User: How does this starting nanobody sit on its target, the host range and adsorption protein?

Target: MDARFFLKEPGEPTEGIDRLMKAHWITNPAFHRYHTYEGWLSTVRELIESNYRAEGFLVGTSGQAFAATIWMPVLDLHYGEVAYPIAHVVDPFWQGNVEVLRSVSKLRRECVYHLGVDRYLDVKHISDREQRQRLRSING

Starting design: QVQLVESGGGLVQPRGSLRLSCAASGFIDDYGAISWYRQAPGKEREMVSTINLKRDRTNYSDSVKGRFTISRDNAKNTVYLHMNSLKPEDTAVYYCNAGGNYDDPWGQGTQVTVSS

Predicted starting complex, target first:
Amino acid sequence: MDARFFLKEPGEPTEGIDRLMKAHWITNPAFHRYHTYEGWLSTVRELIESNYRAEGFLVGTSGQAFAATIWMPVLDLHYGEVAYPIAHVVDPFWQGNVEVLRSVSKLRRECVYHLGVDRYLDVKHISDREQRQRLRSING
Amino acid sequence: QVQLVESGGGLVQPRGSLRLSCAASGFIDDYGAISWYRQAPGKEREMVSTINLKRDRTNYSDSVKGRFTISRDNAKNTVYLHMNSLKPEDTAVYYCNAGGNYDDPWGQGTQVTVSS
């Protein structure tokens, strides 16, 4: 397991995510209601690549990511400047692995920290029609 | 590959001060961020402070917040870590690293020793 971290400008490509995104697509059938796979992947890449952002990855021996945590700074009316998750995905095979989850959390902290903000939005999809956002701070 | 050279470490008494320097071989404006890390013997390397050069923002770990200040001098192509109110727990080798180049090799670092 190897950790990779990048700060990226708008227009810079994200690499090594195709296998992870395919696994994410397969395990989340809600995406299929509004997209084809190719259209969805194009949307994912546009959301990532059009923004100034921090990218954190856990990569296997293939060089493909099996976890990704990607964050951008946003302005929020209630919270000011915070980090917003473009993607926070762990391959289903690894979702029960404590060391993988700890490593992803460390990468998230790196992302938020290097964006120069001290808080982030924890976003969860509750149902087809409901998201929950919670403000969190990075801990030392 | 970017070369970052740390300097300014030394032996200091508790509650003393030091200024560390991170000199870059290229223009620091070409990097996304420059960050200080430290590693004490037998411990993992930990984040200390970062300056995001594109957004002109700084961040600090909780253990140093209020005591350390990160700054830059574009004319000298250098990032500084101003360390005040030093504690024995701050004893470590300090490294600087360019954010967005996580795979870049670490330099030799600069030793800071706070003696009791």
């Amino acid at each position: 397991m190897d950790a990779r971290f990048f700060l990226k400008e708008p227009g810079e490509p994200t690499e090594g995510i195709d296998r992870l995104m395919k696994a994410h697509w397969i395990t989340n059938p809600a995406f299929h209601r509004y997209h084809t796979y190719e259209g969805w992947l194009s949307t994912v890449r546009e959301l990532i690549e059009s923004n100034y952002r921090a990218e954190g990855f856990l990569v296997g021996t293939s060089g493909q990511a099996f976890a990704a945590t990607i964050w951008m700074p946003v302005l929020d009316l209630h919270y000011g400047e915070v980090a917003y998750p473009i993607a926070h995905v762990v391959d289903p095979f690894w979702q029960g692995n404590v060391e993988v989850l700890r490593s992803v959390s460390k990468l998230r902290r790196e992302c938020v920290y290097h964006l120069g903000v001290d808080r982030y939005l924890d976003v969860k999809h509750i149902s087809d029609r409901e998201q929950r956002q919670r403000l969190r701070s990075i801990n030392g | 590959q970017v070369q970052l050279v740390e300097s300014g470490g030394g032996l200091v008494q508790p509650r003393g001060s030091l200024r560390l320097s991170c000199a870059a071989s290229g223009f620091i404006d070409d990097y996304g961020a420059i960050s200080w890390y430290r590693q004490a013997p037998g411990k993992e390397r930990e984040m200390v402070s970062t300056i995001n050069l594109k957004r002109d923002r700084t961040n600090y770990s909780d253990s140093v917040k209020g005591r350390f200040t990160i700054s830059r001098d574009n004319a000298k192509n250098t990032v500084y870590l101003h360390m005040n109110s030093l504690k024995p727990e701050d004893t470590a080798v300090y490294y600087c690293n360019a954010g967005g180049n996580y795979d870049d090799p670490w330099g030799q670092g600069t030793q800071v020793t706070v003696s009791s």

Reply: All structures and binding effects here are computed predictions rather than measurements. Numbering runs sequentially along each chain, without an antibody scheme.

The binder's CDR2 loop and adjoining framework cover the end of a target helix, around Tyr113, His114 and Leu115, and the loop after it. CDR3 reaches a target strand around Phe5. Each variant is built on the best design so far, the reference, and compared with it.

User: How does changing binder Arg55 to Gln and Tyr102 to Leu fare?

Reply: Arg55 forms a salt bridge with target Glu81, hydrogen-bonds to the Leu115 backbone and rests against Tyr52 and Pro73. Tyr102 lies on target Ala3, Arg4 and Phe5. The variant is predicted to fare far worse, with no reliable placement. Losing the arginine's network is a plausible cause, but neither substitution is isolated.

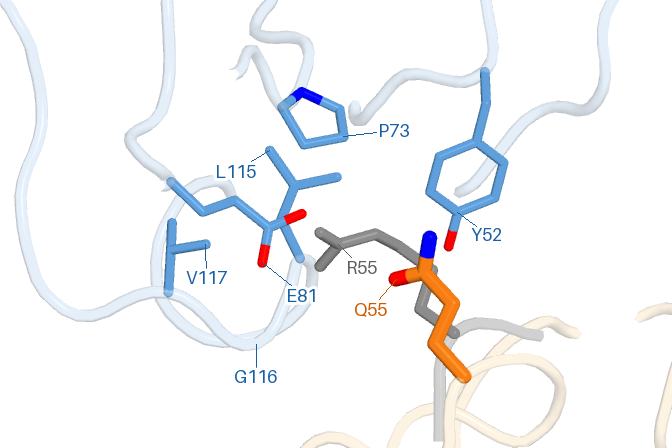
Arg55 to Gln, overlaid on the reference pose near target Tyr52, Glu81 and Leu115, with the old side chain gray, the new one orange and target residues blue. Dashes in these pictures mark polar contacts in a single prediction; some don't hold up in repeat predictions, and the text doesn't count them.

User: Does Gly99 to Ser push affinity up or down?

Reply: Gly99, in CDR3, grazes target His114. Predicted affinity moves in neither direction, so glycine stays. Serine brushes target Phe5 and His114, and gains and losses elsewhere may cancel: binder Thr50, for instance, replaces Ser35 in hydrogen bonding to that histidine.

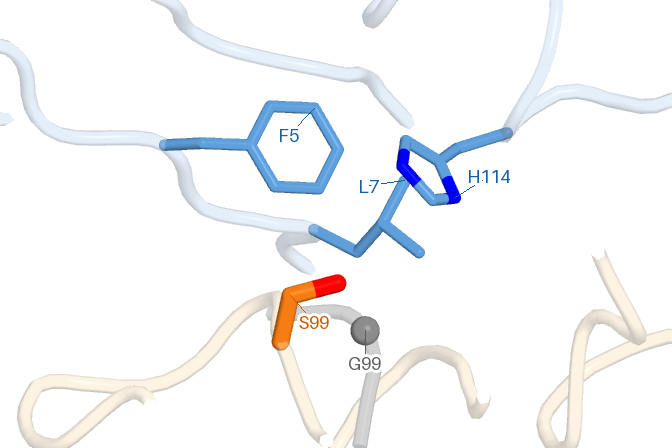
Gly99 to Ser beside target Phe5, Leu7 and His114.

User: Does Asn59 to Phe with Asp103 to Tyr help or hurt?

Reply: Asn59, in CDR2, sits against target Tyr113 and hydrogen-bonds to the Val117 backbone, while Asp103 in CDR3 has no lasting contact. The pair badly hurts predicted binding and leaves the pose uncertain. Phenylalanine may be too bulky here, though either substitution could be responsible.

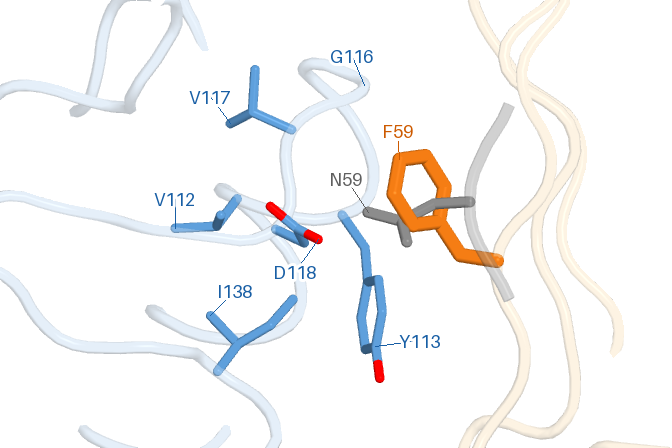
Asn59 to Phe near target Tyr113 and Val117.

User: How does Asn59 to Gln fare by itself?

Reply: It replaces the same contacts with target Tyr113 and Val117, and is predicted to fare far worse. No dependable pose emerges. Glutamine keeps the amide but adds a carbon, suggesting little tolerance for extra length.

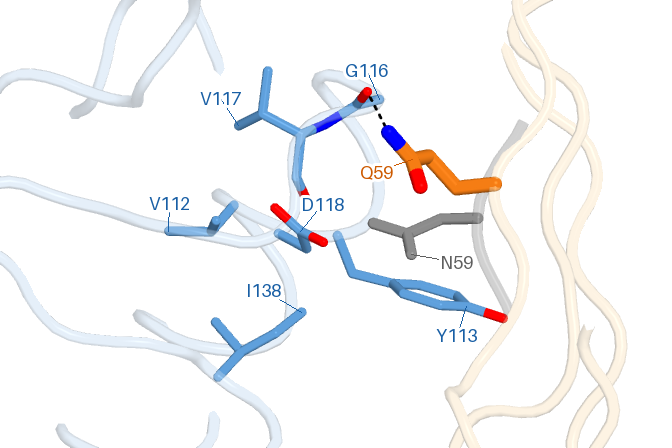
Asn59 to Gln near target Tyr113, Gly116 and Val117.

User: Which way does Asn52 to Thr move affinity?

Reply: Binder Asn52, in CDR2, hydrogen-bonds to target Tyr52 and the His114 backbone. Predicted affinity goes down, and the placement is unresolved. Threonine's shorter, branched side chain probably cannot bridge both partners.

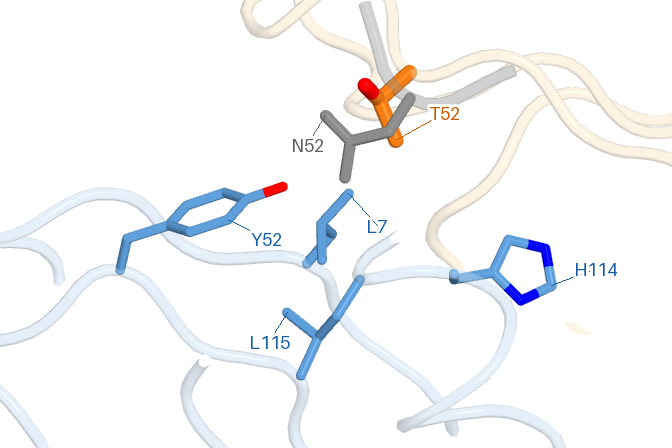
Binder Asn52 to Thr near target Tyr52, His114 and Leu115.

User: Does Gly100 to Phe help or hurt?

Reply: Gly100, in CDR3, skims target Phe5, Phe6 and Leu7. The substitution hurts in the prediction, with no clear binding arrangement. There may be no room for a ring so near the strand.

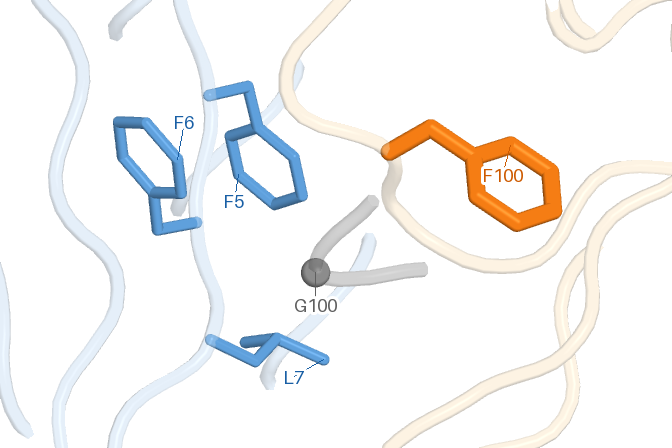
Gly100 to Phe, overlaid on the reference pose by target Phe5, Phe6 and Leu7.

User: How does Arg57 to His compare with the reference?

Reply: Arg57, in CDR2, forms a salt bridge with target Glu81 and leans on Gly116. The variant is predicted to fare far worse and lacks a trustworthy pose. Histidine, shorter and mostly uncharged, probably cannot maintain the bridge.

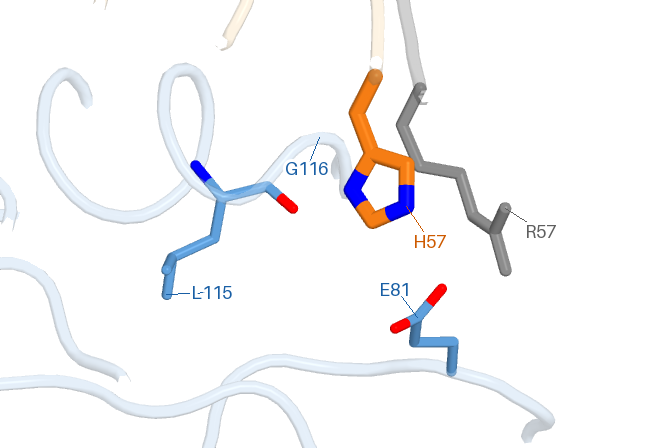
Arg57 to His near target Glu81, Leu115 and Gly116.

User: Does Tyr102 to Phe raise or lower affinity?

Reply: The tyrosine covers target Ala3, Arg4 and Phe5. Predicted affinity rises, and this becomes the reference. Phenylalanine only brushes target Phe5, while binder Asn59 gains a hydrogen bond to the target's Tyr113 backbone. Dropping the hydroxyl may make the ring easier to bury, but its lighter contacts do not explain the gain.

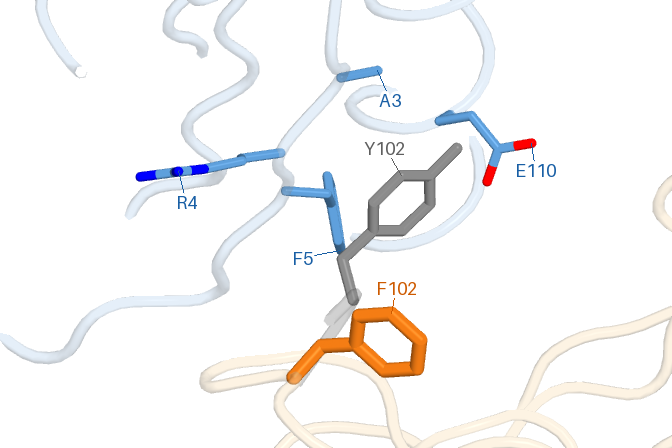
Tyr102 to Phe near target Ala3, Arg4, Phe5 and Glu110.

User: Does Arg57 to Gly help or hurt?

Reply: Arg57 still engages target Glu81 and Gly116. Removing its side chain greatly hurts predicted binding, leaving no settled pose. The lost salt bridge and a more flexible loop could both matter in this reference.

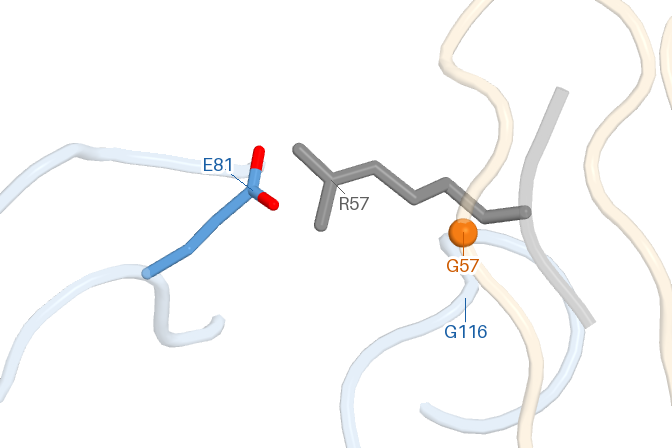
Arg57 to Gly near target Glu81 and Gly116.

User: How does Gly32 to Thr with Gly100 to Asp fare?

Reply: Gly32, in CDR1, just reaches target Leu7, and Gly100 skims Phe5 through Leu7. The pair is predicted to fare far worse, without a reliable pose. A charge beside those hydrophobic residues could be costly, as could crowding by threonine.

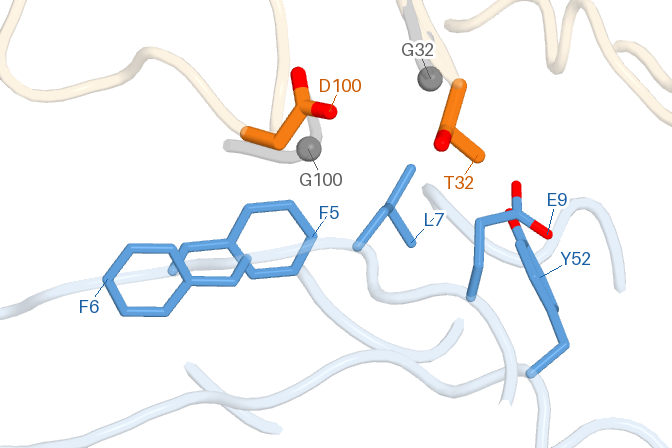
Gly100 to Asp and Gly32 to Thr, overlaid on the reference pose near target Phe5, Phe6 and Leu7.

User: Do Gly32 to Ser and Gly100 to Ala push affinity up or down?

Reply: Both glycines lightly touch that same target strand. Predicted affinity goes down. Serine settles against target Leu7, while alanine grazes only Phe5 and Phe6. These contacts offer no clear explanation; perhaps one or both loops need glycine's backbone freedom.

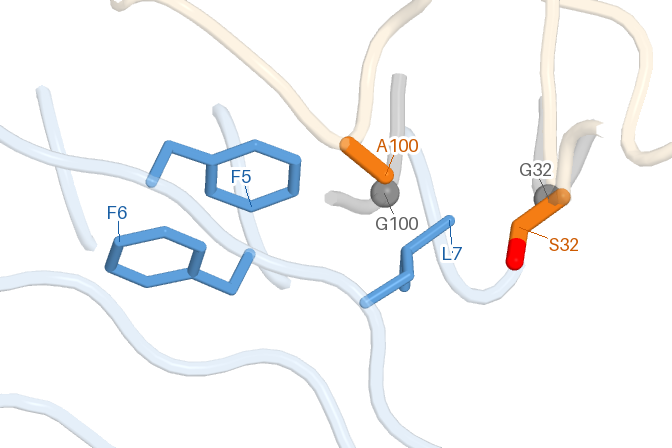
Gly100 to Ala and Gly32 to Ser beside target Phe5, Phe6 and Leu7.

User: Does Lys54 to Arg with Asn59 to Val help or hurt?

Reply: Lys54, in CDR2, hardly reaches target Glu9 and Tyr52. Asn59 rests on target Tyr113 and hydrogen-bonds to its backbone and that of Val117. The pair is predicted to help, and both substitutions enter the reference.

Arginine lies against target Tyr52 and Glu9, forming a salt bridge with the latter. Valine nestles against target Tyr113, Gly116, Val117 and Asp118. Binder Asn52 also gains contact with target Leu115, and binder Lys65 a salt bridge with target Asp118. Closer packing and charge pairing probably outweigh the lost hydrogen bonds, though this variant cannot divide the credit.

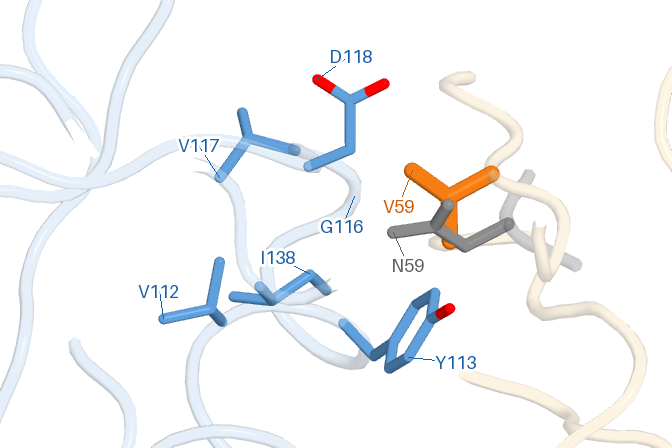
Asn59 to Val near target Tyr113, Gly116, Val117 and Asp118.

User: How does Ala33 to Ser with Arg57 to Gly fare?

Reply: Ala33, in CDR1, grazes target Leu7 and His114, while Arg57 pairs with Glu81 and rests on Gly116. The variant is predicted to fare better and becomes the reference.

Serine sits against target His114 and hydrogen-bonds to it, while binder Ser35 loses that bond. Glycine only skims target Gly116. Binder Tyr37 shifts its hydrogen bond from target Glu110 to Tyr113, the binder's Tyr60 backbone bonds to target Asn139, and binder Phe102 meets target Arg4.

Arg57 to Gly alone is strongly unfavorable in the earlier reference, so context matters. Ser33, or the Arg54 and Val59 now present, may make the old salt bridge dispensable.

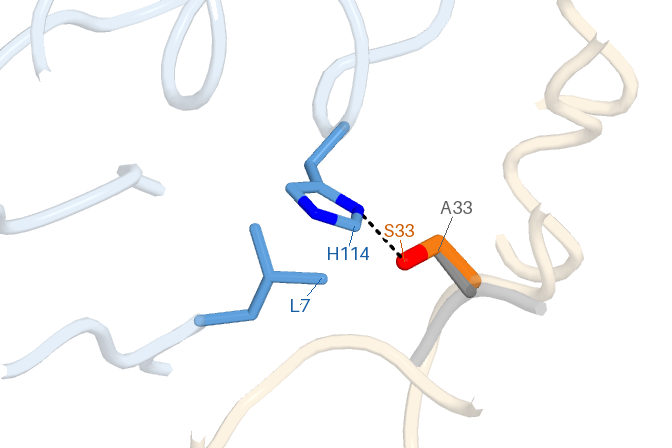
Ala33 to Ser beside target Leu7 and His114.

User: Which way do Asp29 to Ser and Gly99 to Ser move affinity?

Reply: Asp29, in CDR1, has no lasting contact, and Gly99 brushes target Phe5 and His114. Predicted affinity stays about level, so neither is kept. Ser99 presses more closely on both, but binder Phe102 loses its packing against target Arg4, Leu107 and Glu110, possibly an even trade.

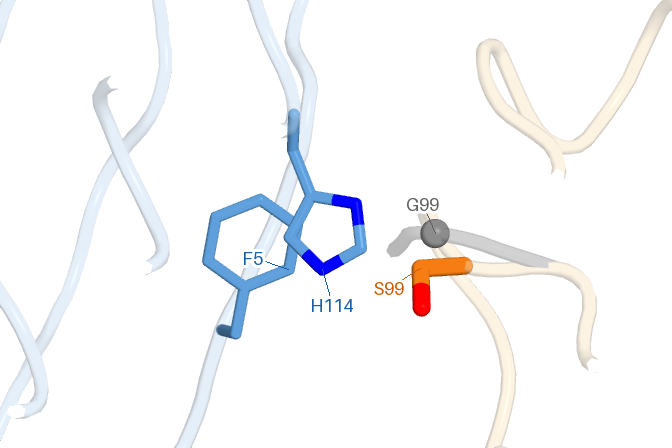
Gly99 to Ser beside target Phe5 and His114.

User: Does Asp29 to Ser with Ile34 to Val help or hurt?

Reply: Neither CDR1 residue consistently touches the target. The pair hurts predicted binding. The replacements make no steady contact either, so the interface gives no explanation. Trimming Ile34 might loosen the nanobody's core, but that substitution is not isolated.

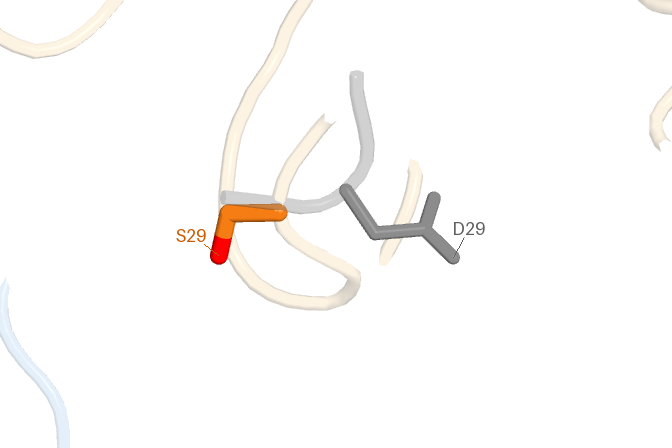
Asp29 to Ser, with no target residue close enough to draw.

User: How does returning Val59 to Asn fare?

Reply: Valine fits against target Tyr113 and Gly116 through Asp118. The reversal is predicted to fare far worse. Asparagine regains its hydrogen bonds to the target's Tyr113 and Val117 backbone but loses contact with Asp118. Binder Tyr37 switches from target Tyr113 to His114, which binder Ser35 also engages again. This isolates valine's value: its shape probably matters more than hydrogen bonds that require stripping water from an amide.

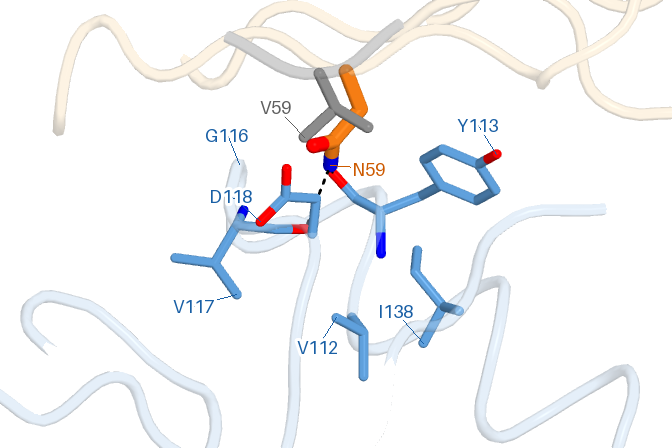
Val59 to Asn near target Tyr113, Val117 and Asp118.

User: Does Gly99 to Ile push affinity up or down?

Reply: Gly99 lightly touches target Phe5 and His114. Predicted affinity goes down. Isoleucine contacts both, plus Phe6 and Leu7. Despite some gains elsewhere, binder Phe102 loses its packing on target Arg4 and Phe5, and binder Tyr37 its bond to target Tyr113. The added bulk may displace useful neighbors.

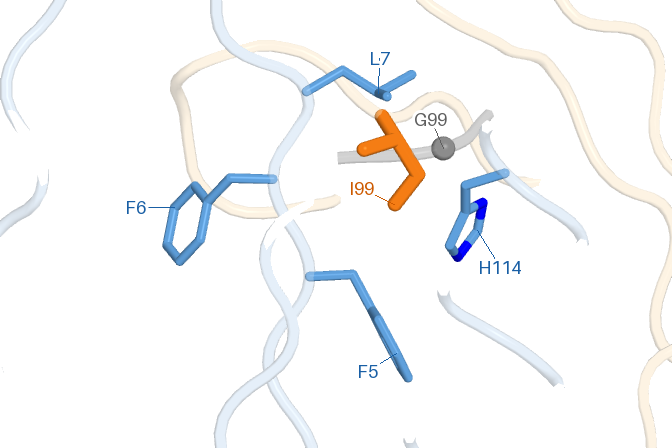
Gly99 to Ile near target Phe5, Phe6, Leu7 and His114.

User: Which design is best overall?

Reply: The one carrying Ala33 to Ser, Lys54 to Arg, Arg57 to Gly, Asn59 to Val and Tyr102 to Phe. It is predicted to fare far better than the start, with a confidently modelled interface.

Final design: QVQLVESGGGLVQPRGSLRLSCAASGFIDDYGSISWYRQAPGKEREMVSTINLRRDGTVYSDSVKGRFTISRDNAKNTVYLHMNSLKPEDTAVYYCNAGGNFDDPWGQGTQVTVSS

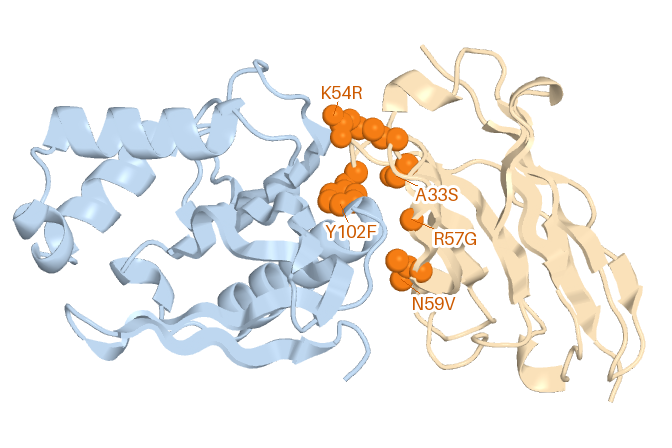
The final complex, with the target pale blue, the binder pale orange and side chains that differ from the start as orange spheres.

User: What does this target want from a binder?

Reply: The predictions favor a compact hydrophobic valine at binder position 59, against target Tyr113 and the following loop. Around it, they favor arginines at 54 and 55 facing target Glu9 and Glu81, and asparagine at 52 bridging target Tyr52 and the His114 backbone. A small hydroxyl side chain at binder 33 suits target His114, and phenylalanine at 102 suits the patch formed by target Arg4, Phe5, Leu107 and Glu110. Support for positions 33, 54 and 55 comes from paired substitutions only. The binder's framework contributes too, with Tyr37 and Met47 meeting target Tyr113, and Lys65 pairing with target Asp118.

The predictions disfavor amide side chains at binder 59, threonine at 52 and bulk at 99, and every variant replacing Gly100 falls behind. Giving up Arg57 is favored only alongside the other changes. Extra contacts or hydrogen bonds alone do not ensure better predicted binding, particularly when neighboring residues lose theirs.